Target, a thioredoxin family protein from an unclassified Algoriphagus (possibly a single domain): MSTLPKTKVKILHSSCCSIFPPIREQVERVAAGKNIQVEVEELSEMKDTMLYGALRFPSLVIHGKVYSYDEYAEDEKLVALLK

Starting antibody Fv: VH: QVQLPESGPRLVKPSETLSLTCSVSGESITDDDYSWTWIRQHPGKGLEWIGNIDYSGSTDYSPSLKTRLTISIDTSKNQFYLRLNSATAADTAVYYCARVRYYIGINGTGPVNMDVWGQGTTVTVSS VL: DIVMTQSPLSLPVTPGEPASISCRSSQSLLGNGGPNFLDWYLQKPGQSPQLLIYLAMFRASGVPDRFSGSGSGTYFTLKISRVEAEDVGVYYCMQSLELPFTFGQGTKVEIK

Computed backbone of the complex, before any changes:
């Protein structure tokens, strides 16, 4: 029986586009591989994403910090952010 | 949905401690997207920010109240509290608690807007 | 402390007409590389305040699109394109650039 806290992940998408890469699926997969509990939220409207000061899209918000997805797209790098 | 009822004594004698509780429902007070704040409104006047607290217990206080003010949090009860020592008639006001969202950016991270408010509770400080 | 000054302090309106409220800050609210840290709140009679506009221009959830915010730096405007009876109350601007958070004096909007 697990009571471990979930790691919150926000995926920030550009408001200009309606088709997004499957980042949620990647996050859930790499988290499961390390037995990390995650809670994923995807945001795409400016009213929501403007709170996070992202320089590029897509971006990730994990543990209160903003990361550019293209720098962390590899599974090993992404899972390191979730720990 | 998220609600923030305030509670505590409505009448406080001068020199005593004003103590209020904000009970958070519909959401965990440990959600790190938010912090929690107290605001007051004097009779017939505008709004005055009192202070903030996050789930870790880190606080920010209004400089005008700092020497008398304590804000605390109990995550197991999903509540946060206001204590204002040495109350005077000038502390008579409607007291609100509110949920505050964060901005995360180049200038750092900080509380920015109060997106959910309690209904308010009137506290009278009278001799 | 950043001083917030609203104009007008009293604004009688006729339903269906536009309304405009201004807010001036004693220093720029434009964040480095980011938005303006200015909110608008409405306190309807007998109610607690509610967030209308954040970061100068974004409507809060559930706020009708007749409300809009604009401005940058030290001067900001809240506009109601067509006032409805339910829009009466006191409107406050607030800066969140630095602590302590500070509010304008309020603008009372009422039906004339």

Binder residues carry the prefix H: (heavy chain) or L: (light chain) and are numbered sequentially along each chain; unprefixed residues belong to the target. The site spans a helix bearing Met46, Lys47, Met50 and Leu51, the loop from Tyr52 to Leu55, and a strand-and-turn surface comprising Lys8, Lys10 and Val61 to Val66. Initially, CDR-H1 faces Lys8 and Lys10, CDR-H3 meets Leu51 and the loop, and CDR-L2 rests on the helix.

All structures and changes in binding described here are computed, not measured. Each trial is compared with the reference, the best design so far.

In trial 1, H:Tyr103 to Phe with L:Phe58 to Val appears binding-neutral in the prediction. H:Phe103 keeps the contact with Leu51 and adds Gly53, while the smaller L:Val58 retains Lys47 and Met50 but loses Met46. L:Tyr54 gains Leu51, so gains and losses may cancel. The reference stands.

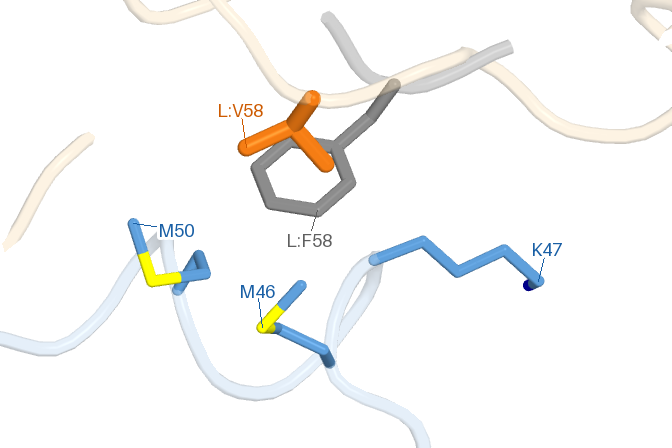
L:Phe58 to Val beside Met46, Lys47 and Met50, with the old side chain gray, the new one orange and target residues blue. Dashes in these pictures mark polar contacts in a single prediction; some don't hold up in repeat predictions, and the text doesn't count them.

In trial 2, the H:Asp33 to Trp form is predicted to grip the target less tightly. The aspartate forms salt bridges with Lys8 and Lys10, and the variant cannot be placed reliably. Losing this charge pairing probably outweighs any relief of repulsion from nearby Glu41. The edit is dropped.

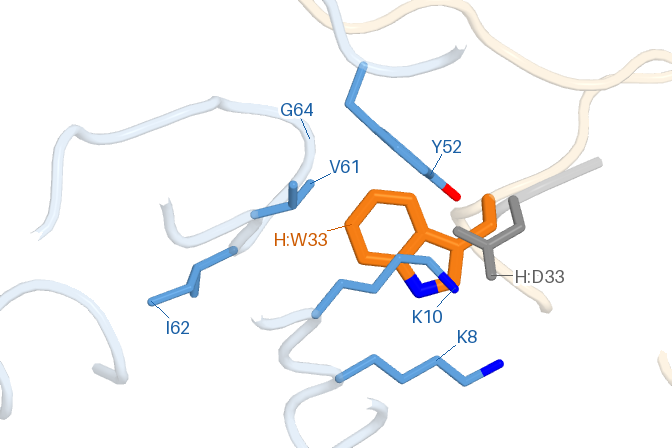
H:Asp33 to Trp, with Lys8, Lys10 and Tyr52.

Carrying H:Gly105 to Thr and L:Leu55 to Arg, the trial 3 design is predicted to bind more weakly than the reference. H:Gly105 grazes Gly53 and L:Leu55 lies against Met50, but the variant's position is uncertain. Either added bulk by the loop or charge by the methionine could be responsible. Neither edit is kept.

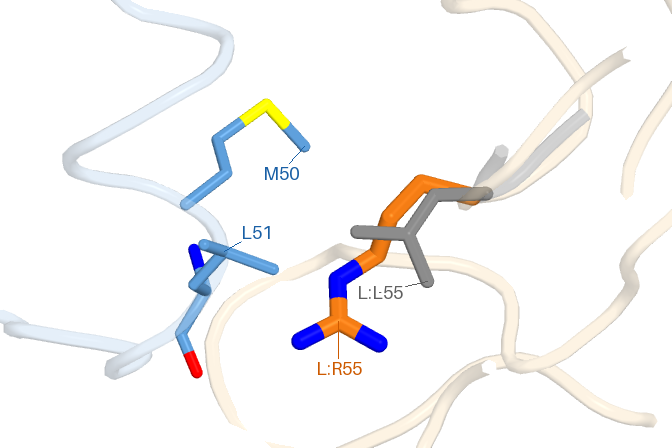
L:Leu55 to Arg near Met50 and Leu51.

In trial 4, L:Leu55 to Lys weakens the modelled interface and is discarded. No dependable binding mode emerges. This single edit suggests that Met50 prefers a hydrophobic neighbor to a positive charge, consistent with the arginine variant.

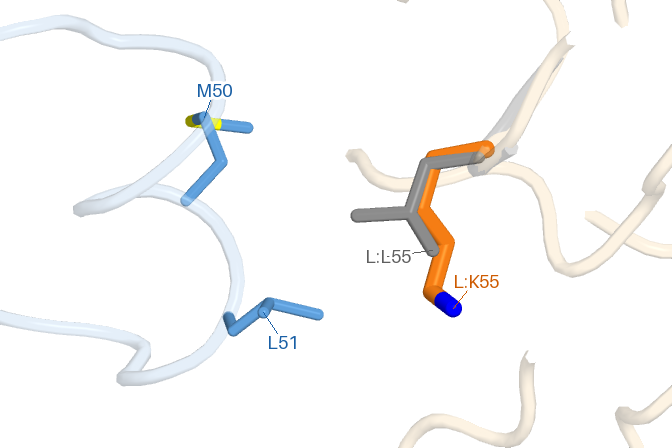
L:Leu55 to Lys, laid onto the earlier design's pose, with Met50 and Leu51.

With H:Tyr103 to Phe and L:Arg59 to Ile in trial 5, the target is expected to be held about equally tightly. The ring still meets Leu51, and neither residue at L:59 makes lasting contact. L:Tyr54 gains Leu51, while H:Ile104 loses its backbone hydrogen bond to Gly53. The H:Tyr103 hydroxyl seems dispensable here, and the reference is unchanged.

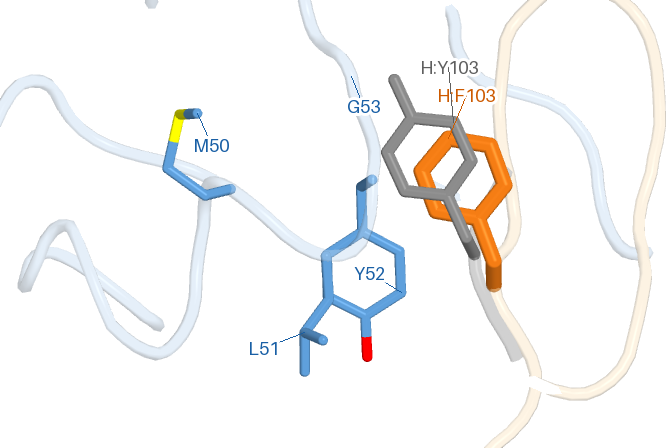
H:Tyr103 to Phe, with Leu51, Tyr52 and Gly53.

In trial 6, H:Asp32 to Trp is expected to strengthen the complex. The aspartate only brushes Lys8, whereas the indole spreads across Lys8, Lys10, Val61, Ile62, His63 and Gly64, probably burying nonpolar surface that includes the lysine stems. The binder shifts: H:Asp33 gains a hydrogen bond to Tyr52, and H:Tyr102 reaches Leu51 and Tyr52. In exchange, H:Tyr103 leaves Leu51, and H:Ile104 loses its Leu51 hydrogen bond and Tyr52 packing. This design becomes the reference.

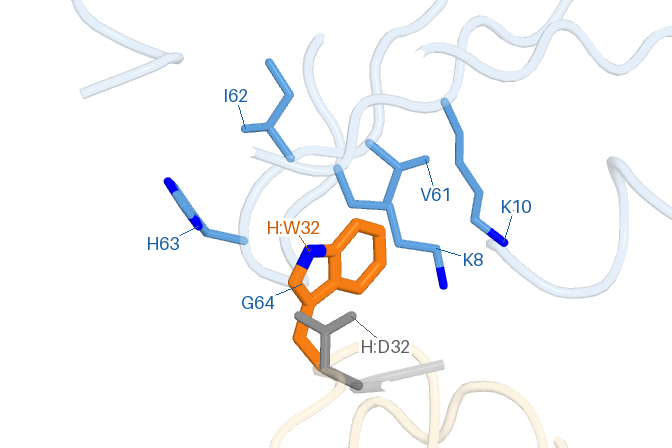
H:Asp32 to Trp, with Lys8, Lys10 and Val61 to Gly64.

In trial 7, H:Ile106 to Gln appears to hurt predicted binding and is not retained. Neither side chain engages the target consistently. H:Tyr102 loses contact with Val61, which hints at an indirect effect on CDR-H3 but leaves the result largely unexplained.

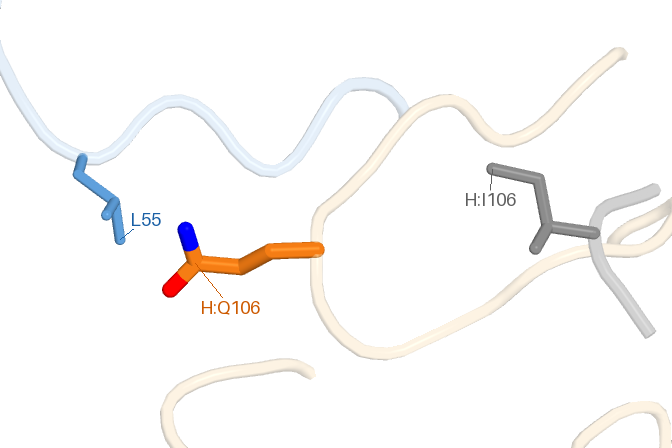
H:Ile106 to Gln near Leu55, with the old binder laid onto the new pose.

The trial 8 form, with H:Asp33 to Gln and L:Gly34 to Lys, is predicted to grip far less tightly and has no well-defined placement. Glutamine cannot reproduce the salt bridges to Lys8 and Lys10. L:Gly34 has no persistent contact to lose, although its replacement could alter CDR-L1. Both edits are dropped.

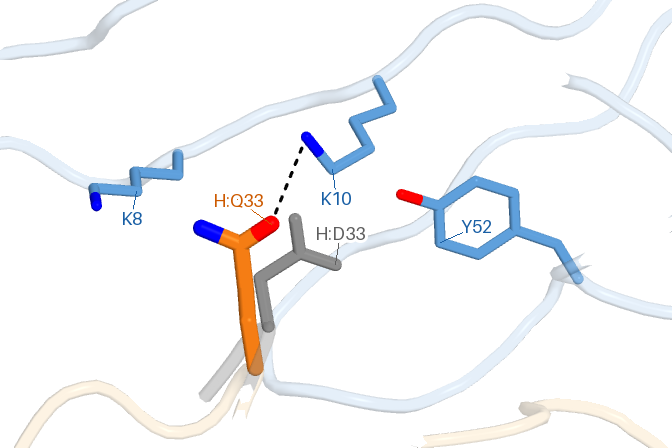
H:Asp33 to Gln, with Lys8, Lys10 and Tyr52.

Carrying H:Val112 to Thr in trial 9, the binder is probably weaker, according to the prediction. The valine makes no regular contact, and threonine only skims Leu51. H:Tyr103 and H:Ile104 recover their earlier contacts, but H:Trp32 loses Lys10, H:Asp33 its Tyr52 hydrogen bond, and H:Tyr102 Leu51. The polar substitution may partly undo the shift seen in trial 6. Valine stays.

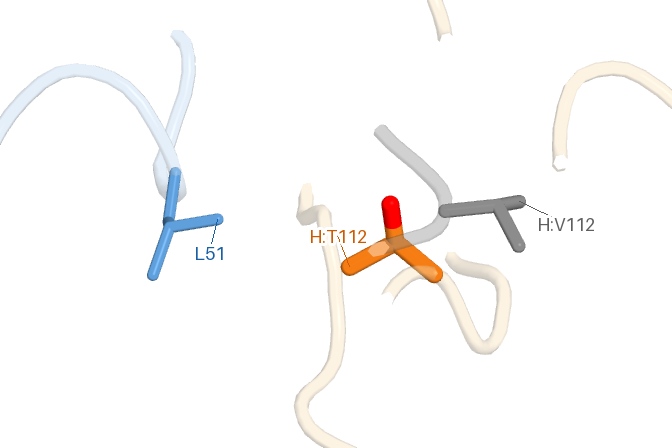
H:Val112 to Thr beside Leu51.

In trial 10, H:Asp33 to Asn with L:Gly34 to Asn greatly weakens the modelled interface, leaving the binding mode unresolved. Asparagine preserves the size of aspartate without its charge, which again points to the lysine salt bridges, though the light-chain edit may contribute. The reference stands.

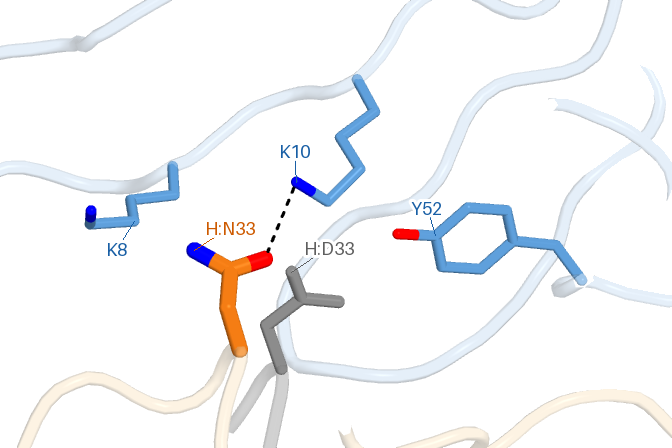
H:Asp33 to Asn, with Lys8, Lys10 and Tyr52.

With H:Tyr102 to Leu and L:Leu99 to Tyr in trial 11, the target is expected to be held more tightly. H:Tyr102 contacts Leu51, Tyr52 and Val61, while its replacement merely grazes Leu51, and H:Pro111 also loses Leu51. However, H:Tyr103 now settles against Leu51, Tyr52 and Gly53, perhaps because its neighbor is smaller. L:99 has no stable contact in either form. The edits cannot be credited separately, and both enter the reference.

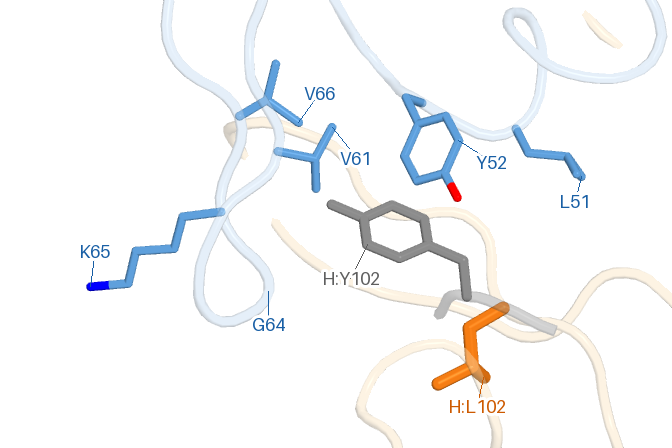
H:Tyr102 to Leu, with Leu51, Tyr52 and Val61.

In trial 12, H:Gly105 to Lys is expected to weaken the complex severely and is discarded. The glycine lightly touches Gly53, and the variant finds no reliable position. As with threonine, a side chain may crowd the target loop or disfavor a backbone turn that glycine allows.

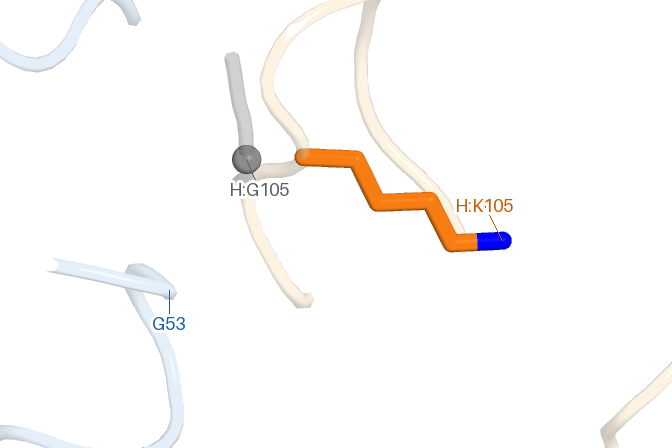
H:Gly105 to Lys beside Gly53.

In trial 13, H:Arg101 to Leu appears to hurt predicted binding badly. Leucine keeps the Leu51 contact and removes a positive charge near Lys10, but forfeits the hydrogen bond to Tyr52. L:Tyr54 also loses its packing against Lys47. The arginine's reach and hydrogen bonding seem worth the repulsion, and it is retained.

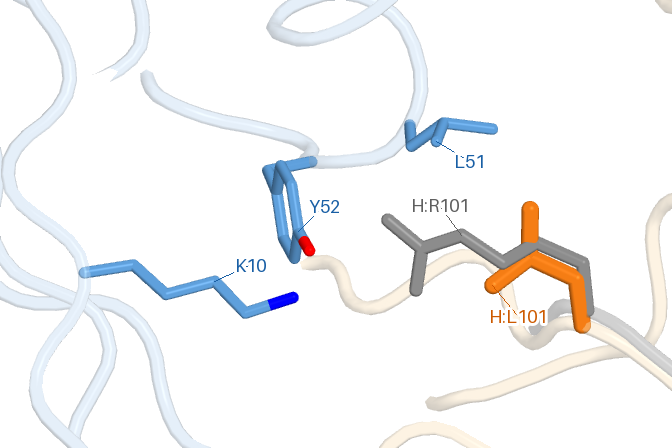
H:Arg101 to Leu, with Lys10, Leu51 and Tyr52.

Trial 14 revisits H:Ile106 to Gln, and this form is predicted to grip more tightly. In the current reference, unlike that of trial 7, H:Ile106 rests on Leu55. Glutamine preserves that contact and adds a hydrogen bond to the Gly53 backbone. The intervening edits apparently bring this position within reach of a partner for the amide. The edit is carried forward.

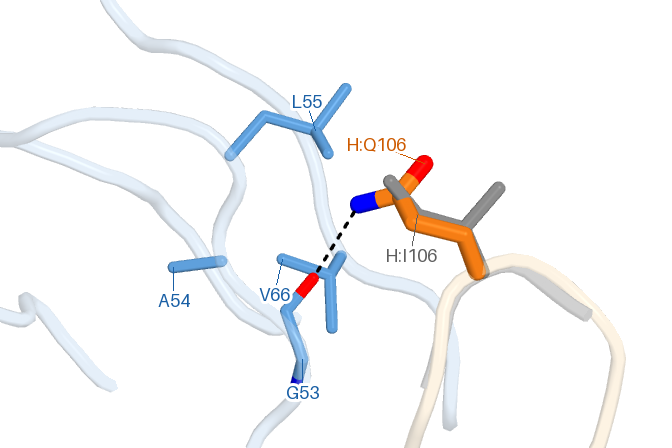
H:Ile106 to Gln, with Gly53, Ala54 and Leu55.

Carrying H:Trp32 to Gly in trial 15, the binder is predicted to be far weaker. All the indole's packing disappears, and H:Asp33 loses its salt bridge to Lys8 and hydrogen bond to Tyr52. The tryptophan thus seems both to cover the strand surface and to position its neighbor. It stays.

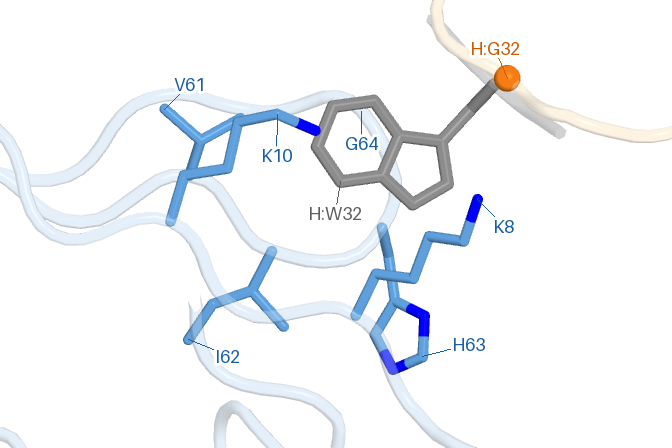
H:Trp32 to Gly, with Lys8, Lys10 and Val61 to Gly64.

In trial 16, H:Tyr103 to Gln with H:Ile104 to Pro sharply weakens the modelled interface, and no credible complex results. In the reference, the tyrosine ring covers Leu51 to Gly53, while H:Ile104 forms backbone hydrogen bonds with Leu51 and Gly53 and contacts Tyr52 and Gly64. Glutamine lacks the ring and proline lacks a backbone NH, so either could explain the loss. Both are dropped.

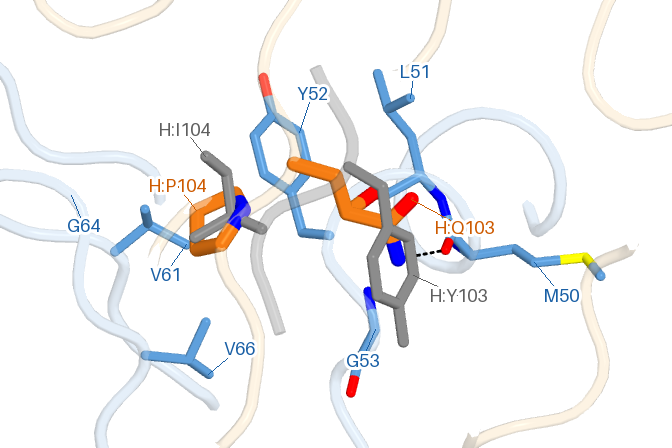
H:Tyr103 to Gln and H:Ile104 to Pro, with Leu51, Tyr52, Gly53 and Gly64.

With L:Gly33 to Asn and L:Phe101 to Leu in trial 17, the target is expected to be held more tightly. L:Asn33 makes a marginal new contact with Gly53, and L:101 has no sustained contact before or after. These contacts do not explain the gain. Both edits join the reference.

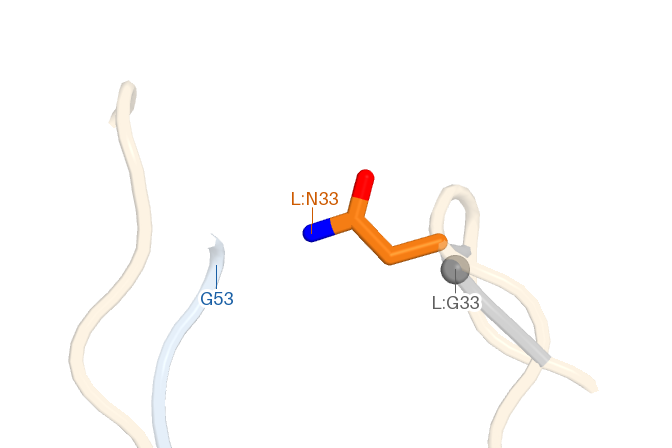
L:Gly33 to Asn near Gly53.

In trial 18, H:Asp33 to Tyr with L:Phe58 to Ile is expected to weaken the complex greatly, and the variant cannot be positioned with confidence. The edits remove both the carboxylate facing the lysines and the ring over Met46, Lys47 and Met50. The former is the likelier cause, since L:Val58 was tolerated in trial 1. Neither is kept.

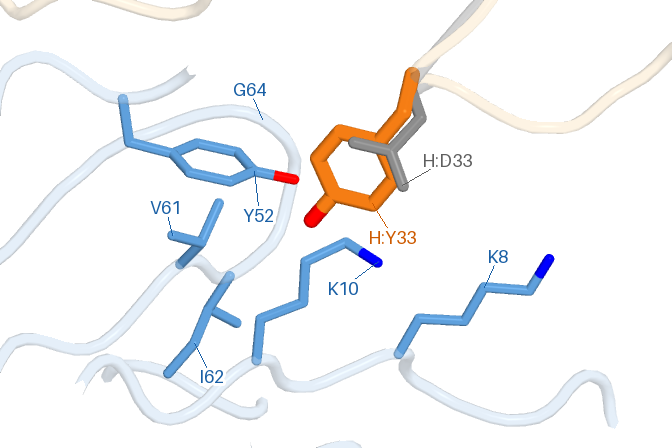
H:Asp33 to Tyr, with Lys8, Lys10 and Tyr52.

The best design is that of trial 17, which has a confidently modelled interface and is predicted to bind far better than the start. It carries H:Asp32 to Trp, H:Tyr102 to Leu, H:Ile106 to Gln, L:Gly33 to Asn, L:Leu99 to Tyr and L:Phe101 to Leu.

Final sequence: VH: QVQLPESGPRLVKPSETLSLTCSVSGESITDWDYSWTWIRQHPGKGLEWIGNIDYSGSTDYSPSLKTRLTISIDTSKNQFYLRLNSATAADTAVYYCARVRLYIGQNGTGPVNMDVWGQGTTVTVSS VL: DIVMTQSPLSLPVTPGEPASISCRSSQSLLGNNGPNFLDWYLQKPGQSPQLLIYLAMFRASGVPDRFSGSGSGTYFTLKISRVEAEDVGVYYCMQSLEYPLTFGQGTKVEIK

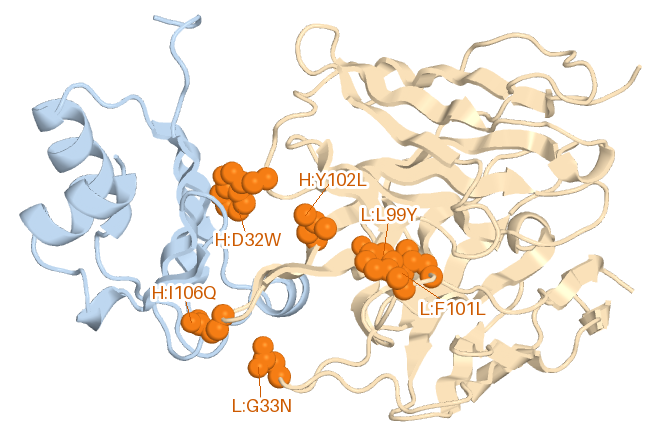
The final complex, with the target pale blue, the binder pale orange and side chains that differ from the start as orange spheres.

Against this target, the predictions favor a large aromatic residue at H:32 over the strand surface, flanked by aspartates: H:Asp31 pairs with Lys8, and H:Asp33 with both Lys8 and Lys10. Around Leu51 and the loop, they favor arginine at H:101 to hydrogen-bond with Tyr52, an aromatic ring at H:103, intact backbone hydrogen bonding at H:104 and glycine at H:105. Glutamine at H:106 helps only where it can reach the Gly53 backbone. On the helix, Met50 appears to prefer hydrophobic partners at L:55 and L:58, while L:Tyr54 hydrogen-bonds to the Lys47 backbone. The predictions disfavor neutralizing H:Asp33, stripping the side chain from H:32, shortening H:Arg101 to leucine, enlarging H:Gly105, and placing positive charge at L:55 or threonine at H:112.